Substitutions in a minibinder against a nucleotidyltransferase domain-containing protein

The target was a nucleotidyltransferase domain-containing protein from Desulfuromonas acetexigens.

Target sequence: MPSPPARPSKSSLPSKRNGLLRRPRKFSRFSANGSPMKILDRSRPPVSILDFPPDEIRNFLRQKLAAKGVHEAYIFGSFADGTCTPWSDLDLLAVMPSEEPFIERPRAFADLQDLGVPIDLLIYTPEEFAGMQADPTAFWKAFQRRNVRIL

Starting binder sequence: QPRYYLYDAIELRDNYLIIILKDGEEVTFDISQIMGLEFEDGRISVKYIDENGEVQTFYAKKNLQ

Predicted starting complex, target first:
């Protein structure tokens, strides 16, 4: 019996680094959200995006970002696509003036981690953000196609 | 399995993130190509879309003396 000689190429988005230890510093037997006991479920994080109503997530992010003077922000990725799993990050993009180097900008927003869900934050200046629209990358095209503006 | 490069320096020049590896090789990202970024405790990860349209992550950590 001959084997099929070809198979279709596969494309998938990699998950955030599952090979590194998750940092379960805020694990609690009785989470603040009233979730079921987590002791038996080692296949999911102690807190996930799916533990919250979506408007609670948006309101939390909106409040934290606005408190630091952010007036323009978006959620993208699996949250915006409606494809979240328990392991999904919140992918967040903020637009604000900054004199900090690009990689240092998220440091001022460490309190976003108070939600307990991993948050991946990108911060662009208004000039940088406008430039991405003028010369779109593949990421920018995907972002423009599906995002949720929260500010 | 993620592969961790060792870097000596990270530079930002205009709209480019440049990671200078221990062996002198430079890895360069246009910040408009980055779809995910973590930088903590000397570790950096850069999530981007490669030439085949697939999401990839570059991992590196600070080269300590």
């Amino acid at each position: 019996m001959p084997s099929p000689p070809a198979r279709p190429s596969k494309s998938s988005l990699p998950s955030k680094r599952n090979g590194l230890l998750r940092r379960p510093r805020k694990f609690s037997r009785f989470s603040a959200n009233g979730s079921p006991m987590k002791i038996l479920d080692r296949s999911r994080p102690p807190v996930s995006i799916l533990d919250f109503p979506p408007d609670e997530i948006r309101n939390f992010l909106r409040q934290k970002l606005a408190a630091k003077g952010v007036h323009e922000a978006y959620i993208f990725g699996s949250f915006a696509d409606g494809t979240c799993t328990p392991w999904s990050d919140l992918d967040l993009l903020a637009v604000m003036p900054s004199e900090e180097p690009f990689i240092e900008r998220p440091r001022a927003f460490a309190d976003l981690q108070d939600l307990g869900v991993p948050i991946d934050l990108l911060i662009y200046t208004p000039e940088e953000f406008a430039g991405m629209q003028a010369d779109p990358t593949a990421f920018w095209k995907a972002f423009q196609r599906r995002n949720v503006r929260i500010l | 399995q993620p592969r961790y490069y060792l870097y000596d320096a990270i530079e930002l020049r205009d709209n480019y993130l440049i990671i200078i590896l221990k062996d002198g090789e430079e890895v360069t990202f246009d910040i408009s190509q980055i779809m995910g970024l973590e930088f903590e405790d000397g570790r950096i990860s850069v999530k981007y879309i490669d030439e085949n349209g697939e999401v990839q992550t570059f991992y590196a950590k600070k080269n300590l003396q």

All structures and effects on binding described here were computed, and none was measured.

1. With the substitution R3→E, the binder was predicted to hold the target more tightly. Neither side chain at this loop position made a lasting contact, so the benefit was probably indirect, perhaps a consequence of reversing the charge. The binder shifted on the target, and its K47 gained a salt bridge with target D120 while its I49 lost contact with target F139. This design became the parent sequence, the basis for further substitutions.

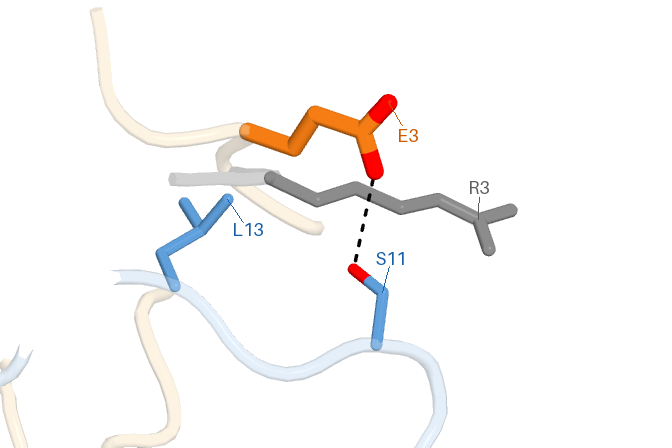
R3→E is shown with target S11 and L13, the old side chain in gray, the new one in orange and the target residues in blue. Throughout, dashed lines are the polar contacts of just the one model drawn; the description keeps to bonds found in a majority of the models.

2. Adding F29→E to the parent sequence brought a large predicted loss of binding. F29, in the binder's third strand, had no steady contact with the target, yet the variant could not be placed reliably. The contacts did not explain this, although a charge in place of an aromatic ring may have unsettled the binder's own fold. The substitution was dropped.

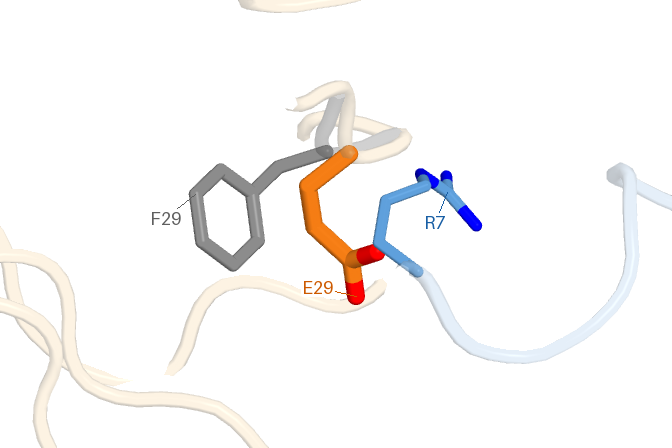
F29→E is shown with target R7.

3. As far as predicted binding went, M35→L/T57→D was highly detrimental. M35, in the binder's fourth strand, had rested against target F139, whereas T57, in the sixth, had no regular partner on the target. With a branched side chain at the first site and an acidic one at the second, no dependable complex emerged. This design alone could not apportion the loss, and neither change was kept.

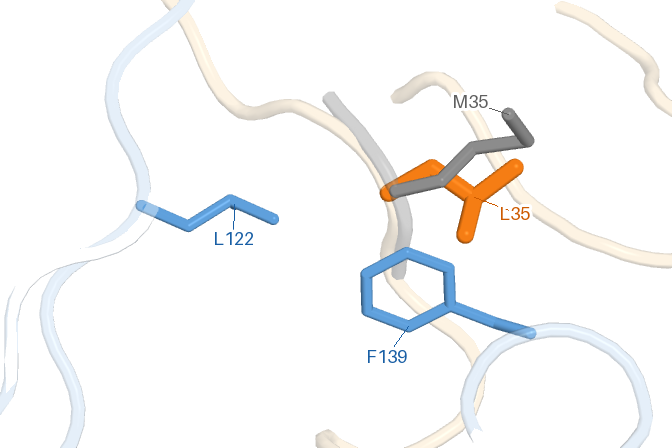
M35→L is shown with target L122 and F139.

4. Much weaker binding was computed for L17→Y. In the parent sequence, this leucine of the second strand lay against target I103, a match of aliphatic side chains. The tyrosine variant had no well-defined position on the target, possibly because its larger, polar-tipped ring fitted that space poorly. Leucine was retained.

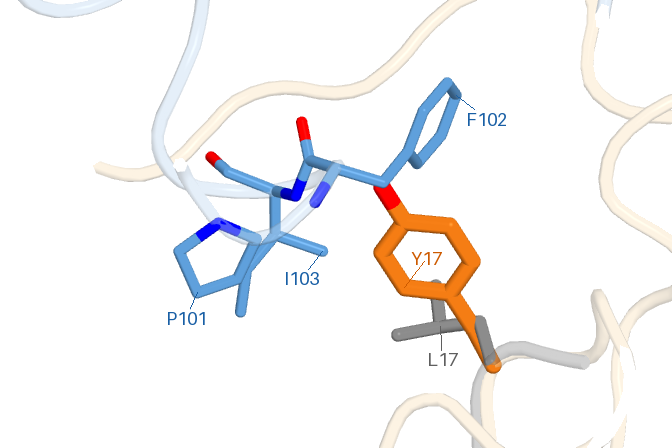
L17→Y is shown with target P101, F102 and I103.

5. Against the target, the F29→T/I34→V form was predicted to perform far worse than the parent sequence. Binder I34, in a loop, had touched target F102 and made a backbone hydrogen bond to target Y124, while binder F29 had no stable contact. Both substitutions removed nonpolar bulk, and either might have caused the uncertain placement that followed. The pair was discarded.

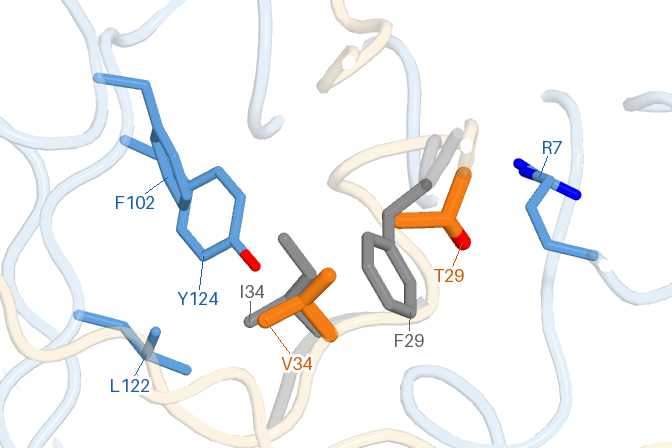
F29→T/I34→V is shown with target R7, F102, L122 and Y124.

6. Carrying I31→N/E38→Q, the binder was expected to bind much more loosely. Its loop residue I31 had nestled among target F102, Y124 and E128, with a backbone hydrogen bond to that tyrosine. Its E38, in the fourth strand, had lain near the like charge of target D120. Any relief from neutralizing the glutamate apparently failed to offset the cost of the pair, which gave no convincing complex and was set aside.

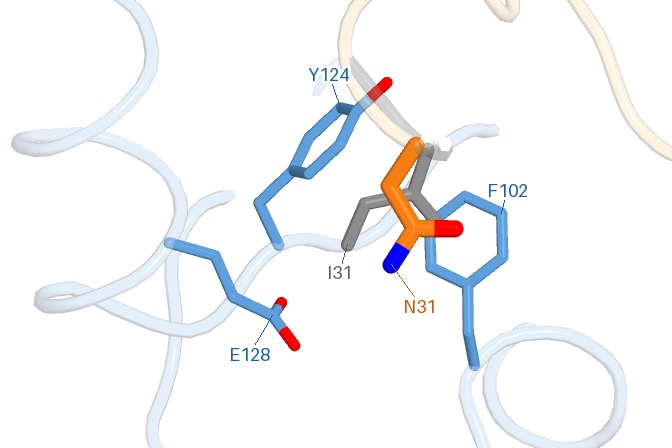
I31→N is shown with target F102, Y124 and E128.

7. When the binder took on S32→M, the modelled result was a loss of binding. The loop serine had touched target M132 and made a backbone hydrogen bond to target T137. Methionine preserved both interactions and also reached target E128 and G131. However, the binder moved, separating its I10 from target I103 and its I31 from target E128. The longer side chain seemed to gain local contact at the expense of more useful packing elsewhere, and serine stayed.

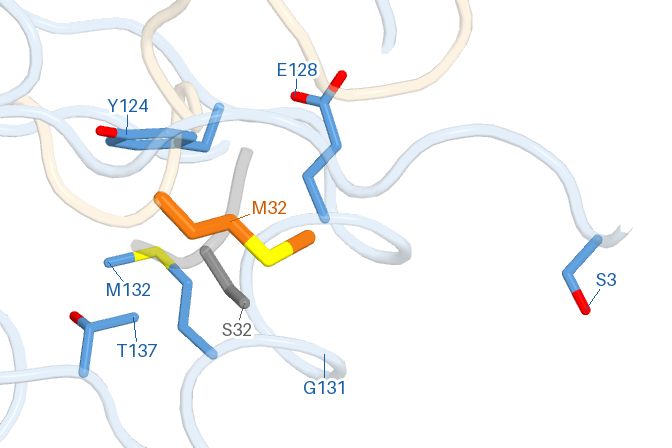
S32→M is shown with target E128, G131, M132 and T137.

8. For binding to the target, T57→D alone was predicted to be strongly detrimental. The threonine had made no persistent contact, so the interface offered no explanation for the variant's ill-defined placement. Threonine suits β-strands much better than aspartate does, which suggested a weakened sixth strand. The substitution, again rejected, was sufficient to account for design 3, leaving the effect of M35→L unknown.

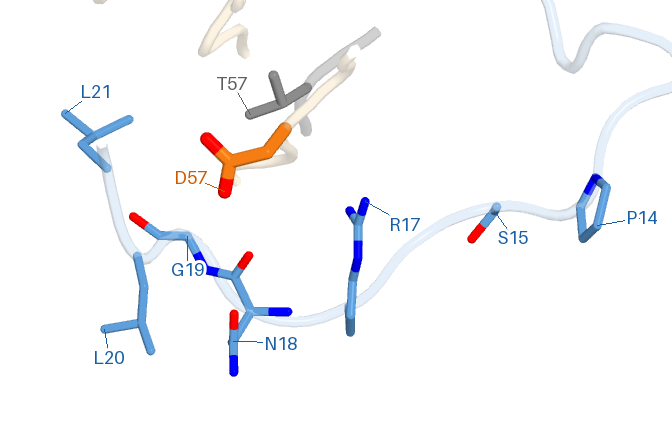
T57→D is shown with target P14, S15, R17 and N18.

9. The computation for F29→V/T57→Q gave far weaker binding. Neither original residue had steadily engaged the target, but no reliable arrangement was found once both were replaced. The new side chains were uncharged, so added charge could not explain every loss involving these sites. A structural role within the binder's strands remained plausible, though the two effects were not separated. The parent sequence stood.

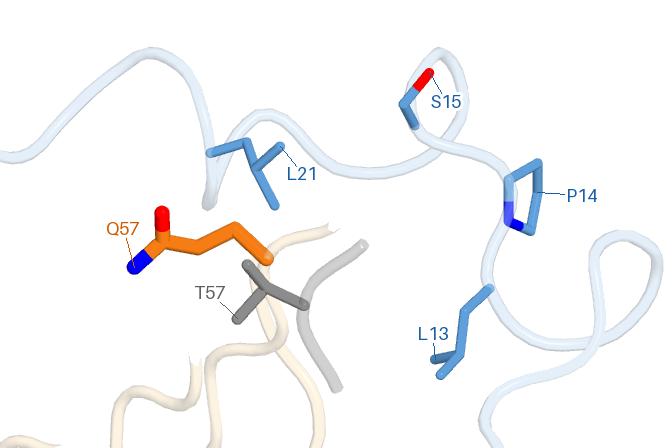
T57→Q is shown with target L13, P14, S15 and L21.

10. The Q33→D/L37→Q form fared far worse than the parent sequence in predicted binding. Binder Q33, in a loop, had only grazed target T137 and F139, whereas L37, in the binder's fourth strand, had pressed against target F102 and I103. The variant found no definite seat and was dropped. A polar amide seemed ill suited to that hydrophobic patch, but the new aspartate may also have contributed.

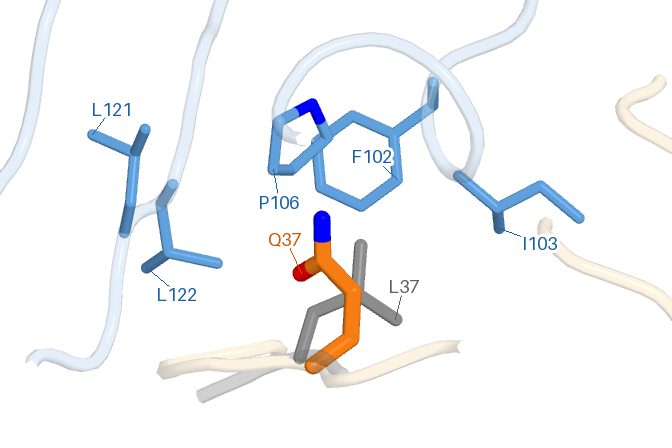
L37→Q is shown with target F102, I103, P106, L121 and L122.

11. With P2→L/G36→F, the binder was modelled as holding the target far more loosely. Its loop residue P2 had no lasting contact, and G36, in its fourth strand, only brushed target L122. No trustworthy complex was obtained. There may have been too little room for a phenyl ring where glycine approached the target, although the proline replacement could not be ruled out as a cause. Neither was carried forward.

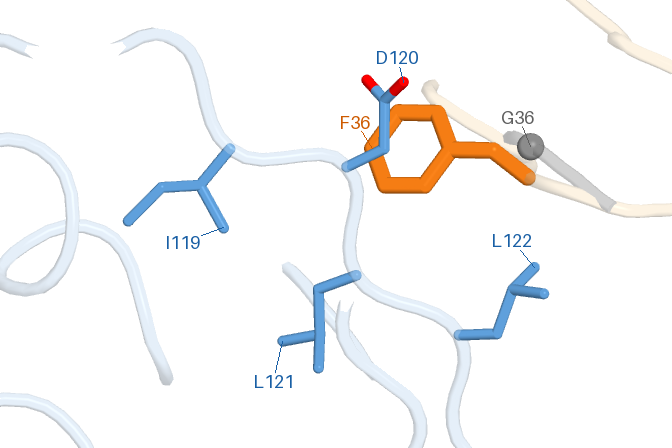
G36→F is shown with target I119, D120, L121 and L122.

12. Introducing I31→M led to a large loss of computed binding. Methionine kept the position nonpolar, yet the binder could no longer be located with confidence, whereas isoleucine had sat against target F102, Y124 and E128. This suggested that the site depended on the compact, β-branched shape of isoleucine and that hydrophobicity alone was insufficient. Isoleucine remained.

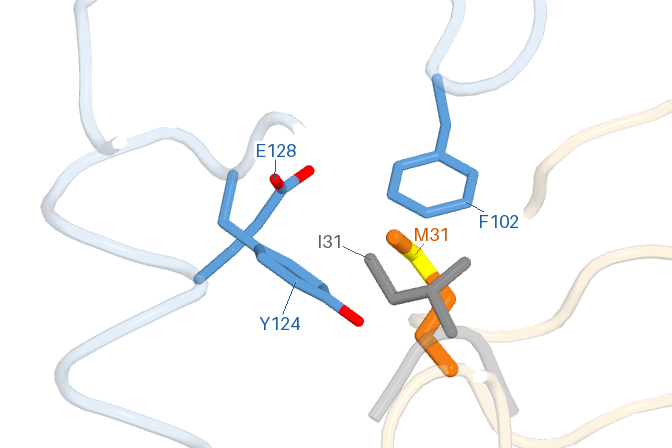
I31→M is shown with target F102, Y124 and E128.

13. In terms of predicted binding, L17→S/Q56→I was detrimental. Serine removed most of the side chain that had met target I103, while binder Q56, in the sixth strand, had no steady contact to lose. The binding geometry became uncertain, and the pair was not adopted. Together with design 4, this was consistent with a need for a medium-sized nonpolar residue at binder position 17, though serine was not tested alone.

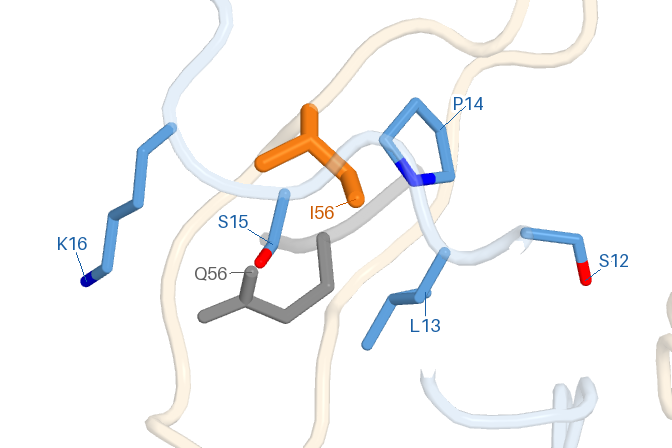
Q56→I is shown with target residues S12 through K16.

14. Greatly weakened binding was calculated for I34→M/L37→V. Both original binder residues had leaned on target F102, with L37 also meeting target I103. The replacements were hydrophobic too, but methionine was more flexible and valine shorter, and the complex was poorly defined. A close steric fit probably mattered at one or both sites. The parent sequence was unchanged.

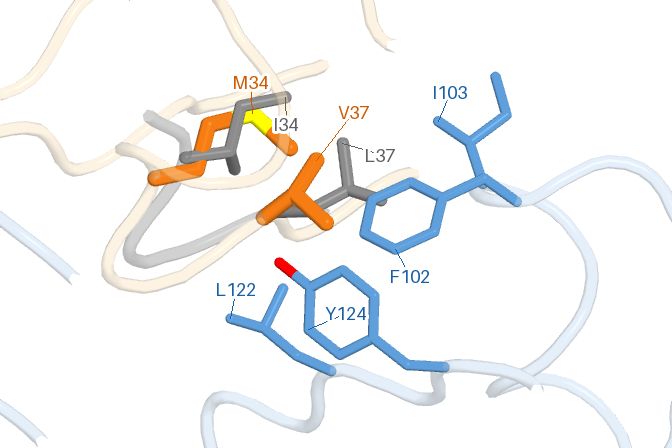
I34→M/L37→V is shown with target F102, I103, L122 and Y124.

15. Against the target, the E3→Y/L37→Q form was expected to do far worse than the parent sequence. It gave up the loop glutamate acquired in design 1, which had no stable contact, and again made the partner of target F102 and I103 polar. It could not be positioned reliably and was discarded. Sharing L37→Q with design 10 made that substitution a likely cause, although neither design isolated it.

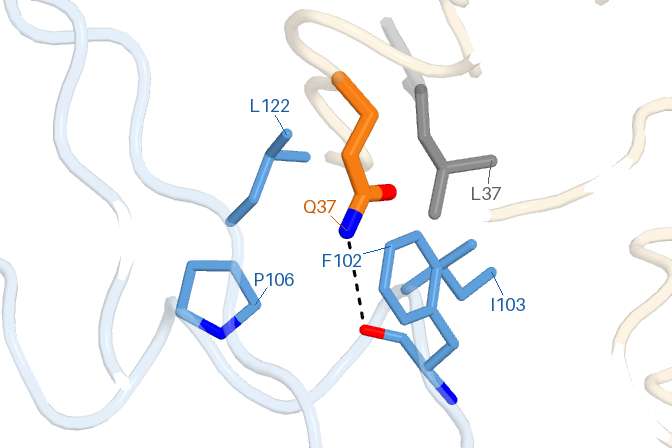
L37→Q is shown with target F102, I103, P106 and L122.

16. Bearing I31→N alone, the binder was predicted to bind much more loosely. No clear binding mode remained, presumably because a small amide could not replace isoleucine against the rings of target F102 and Y124. This sufficed to explain design 6 without implicating E38→Q. Isoleucine was kept, having outperformed both a polar and a nonpolar replacement.

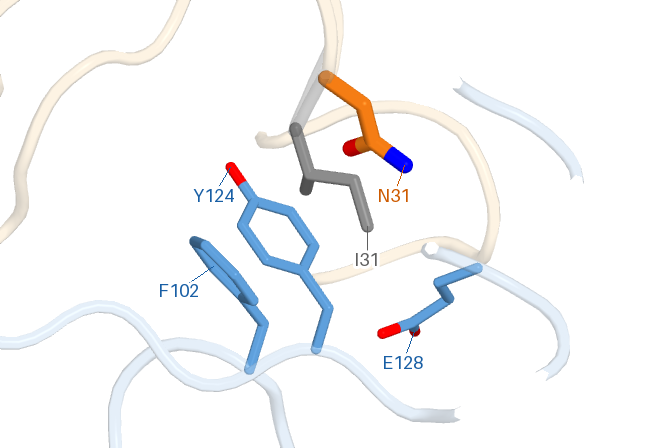
I31→N is shown with target F102, Y124 and E128.

17. Giving the binder V55→E resulted in a steep fall in predicted binding. The valine, in the sixth strand, had no consistent contact with the target, so lost contacts did not account for the variant's doubtful placement. As with T57→D, an acid had replaced a β-branched residue, which may have destabilized the binder's sheet. The substitution was rejected.

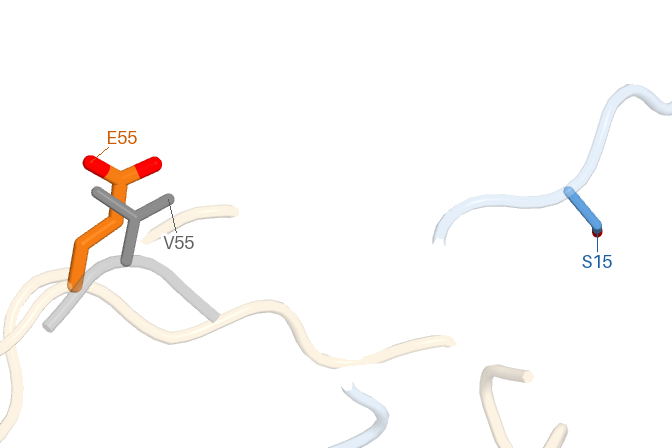
V55→E is shown with target S15.

18. Where modelled binding was concerned, D30→Y/M35→L was severely detrimental. Binder D30, in the third strand, had no fixed partner on the target, while binder M35 had lain on target F139. The variant yielded no credible complex and was dropped. Leucine may have followed the aromatic surface less well than flexible methionine, but here, as in design 3, its companion could have been responsible.

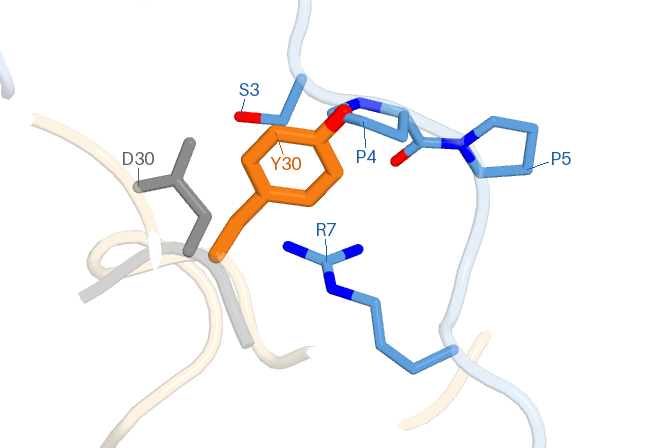
D30→Y is shown with target S3, P4, P5 and R7.

19. Far tighter binding was computed for L12→Q/Y16→E. In the binder's first strand, L12 had rested against target F102, and glutamine instead formed a hydrogen bond to that residue's backbone. Position 16, in the second strand, made no steady contact as either tyrosine or glutamate. The binder shifted, gaining a backbone hydrogen bond between its L37 and target D120 and losing the salt bridge from its K47 to the same aspartate. Directional hydrogen bonds may have seated it more precisely, but neither substitution could be credited alone. Both were kept.

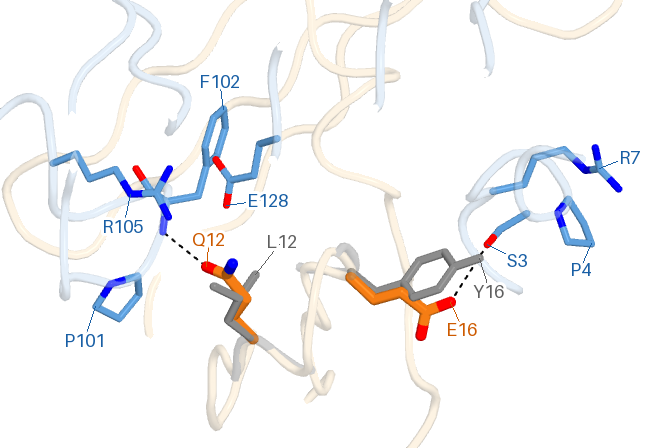
L12→Q/Y16→E is shown with target residues including P101, F102, R105 and E128.

The best design overall was design 19, which carried R3→E/L12→Q/Y16→E and was predicted to bind far better than the starting binder, with a confidently modelled interface.

Final binder sequence: QPEYYLYDAIEQRDNELIIILKDGEEVTFDISQIMGLEFEDGRISVKYIDENGEVQTFYAKKNLQ

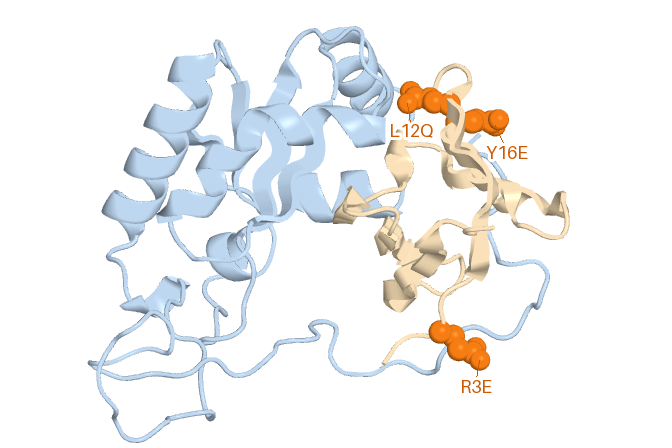
The whole final complex is shown with the target in pale blue, the binder in pale orange and the side chains of R3→E/L12→Q/Y16→E as orange spheres.

Taken together, the predictions favored closely fitted nonpolar side chains around target F102 and I103. In the final complex, binder I31, I34 and L37 met the phenylalanine, and binder I10, L17, L37 and F39 met the isoleucine. Single substitutions supported isoleucine at binder position 31 and leucine over tyrosine at 17, while the case for I34 and L37 rested on paired changes. At position 32, against target M132, a small serine was preferred to methionine. Nonpolar binder residues M35 and I49 covered target F139 and A138, respectively. Near the target's amino terminus, binder V27 and F29 lay against target A6, binder Y48 hydrogen-bonded to that alanine's backbone, and binder Y5 and F58 met target P8.

The favored design also had backbone hydrogen bonds from binder I31 and I34 to target Y124, from binder S32 to target T137, and from binder L37 to target D120. It used a polar glutamine at position 12 to reach the backbone of target F102, accompanied by glutamates at 3 and 16 that made no steady contact. The predictions argued against reshaping the central hydrophobic residues or making them polar, against acids at binder strand positions 29, 55 and 57, and, less certainly, against bulk at binder G36. They favored preserving the binder's strands even where those strands did not appear to touch the target.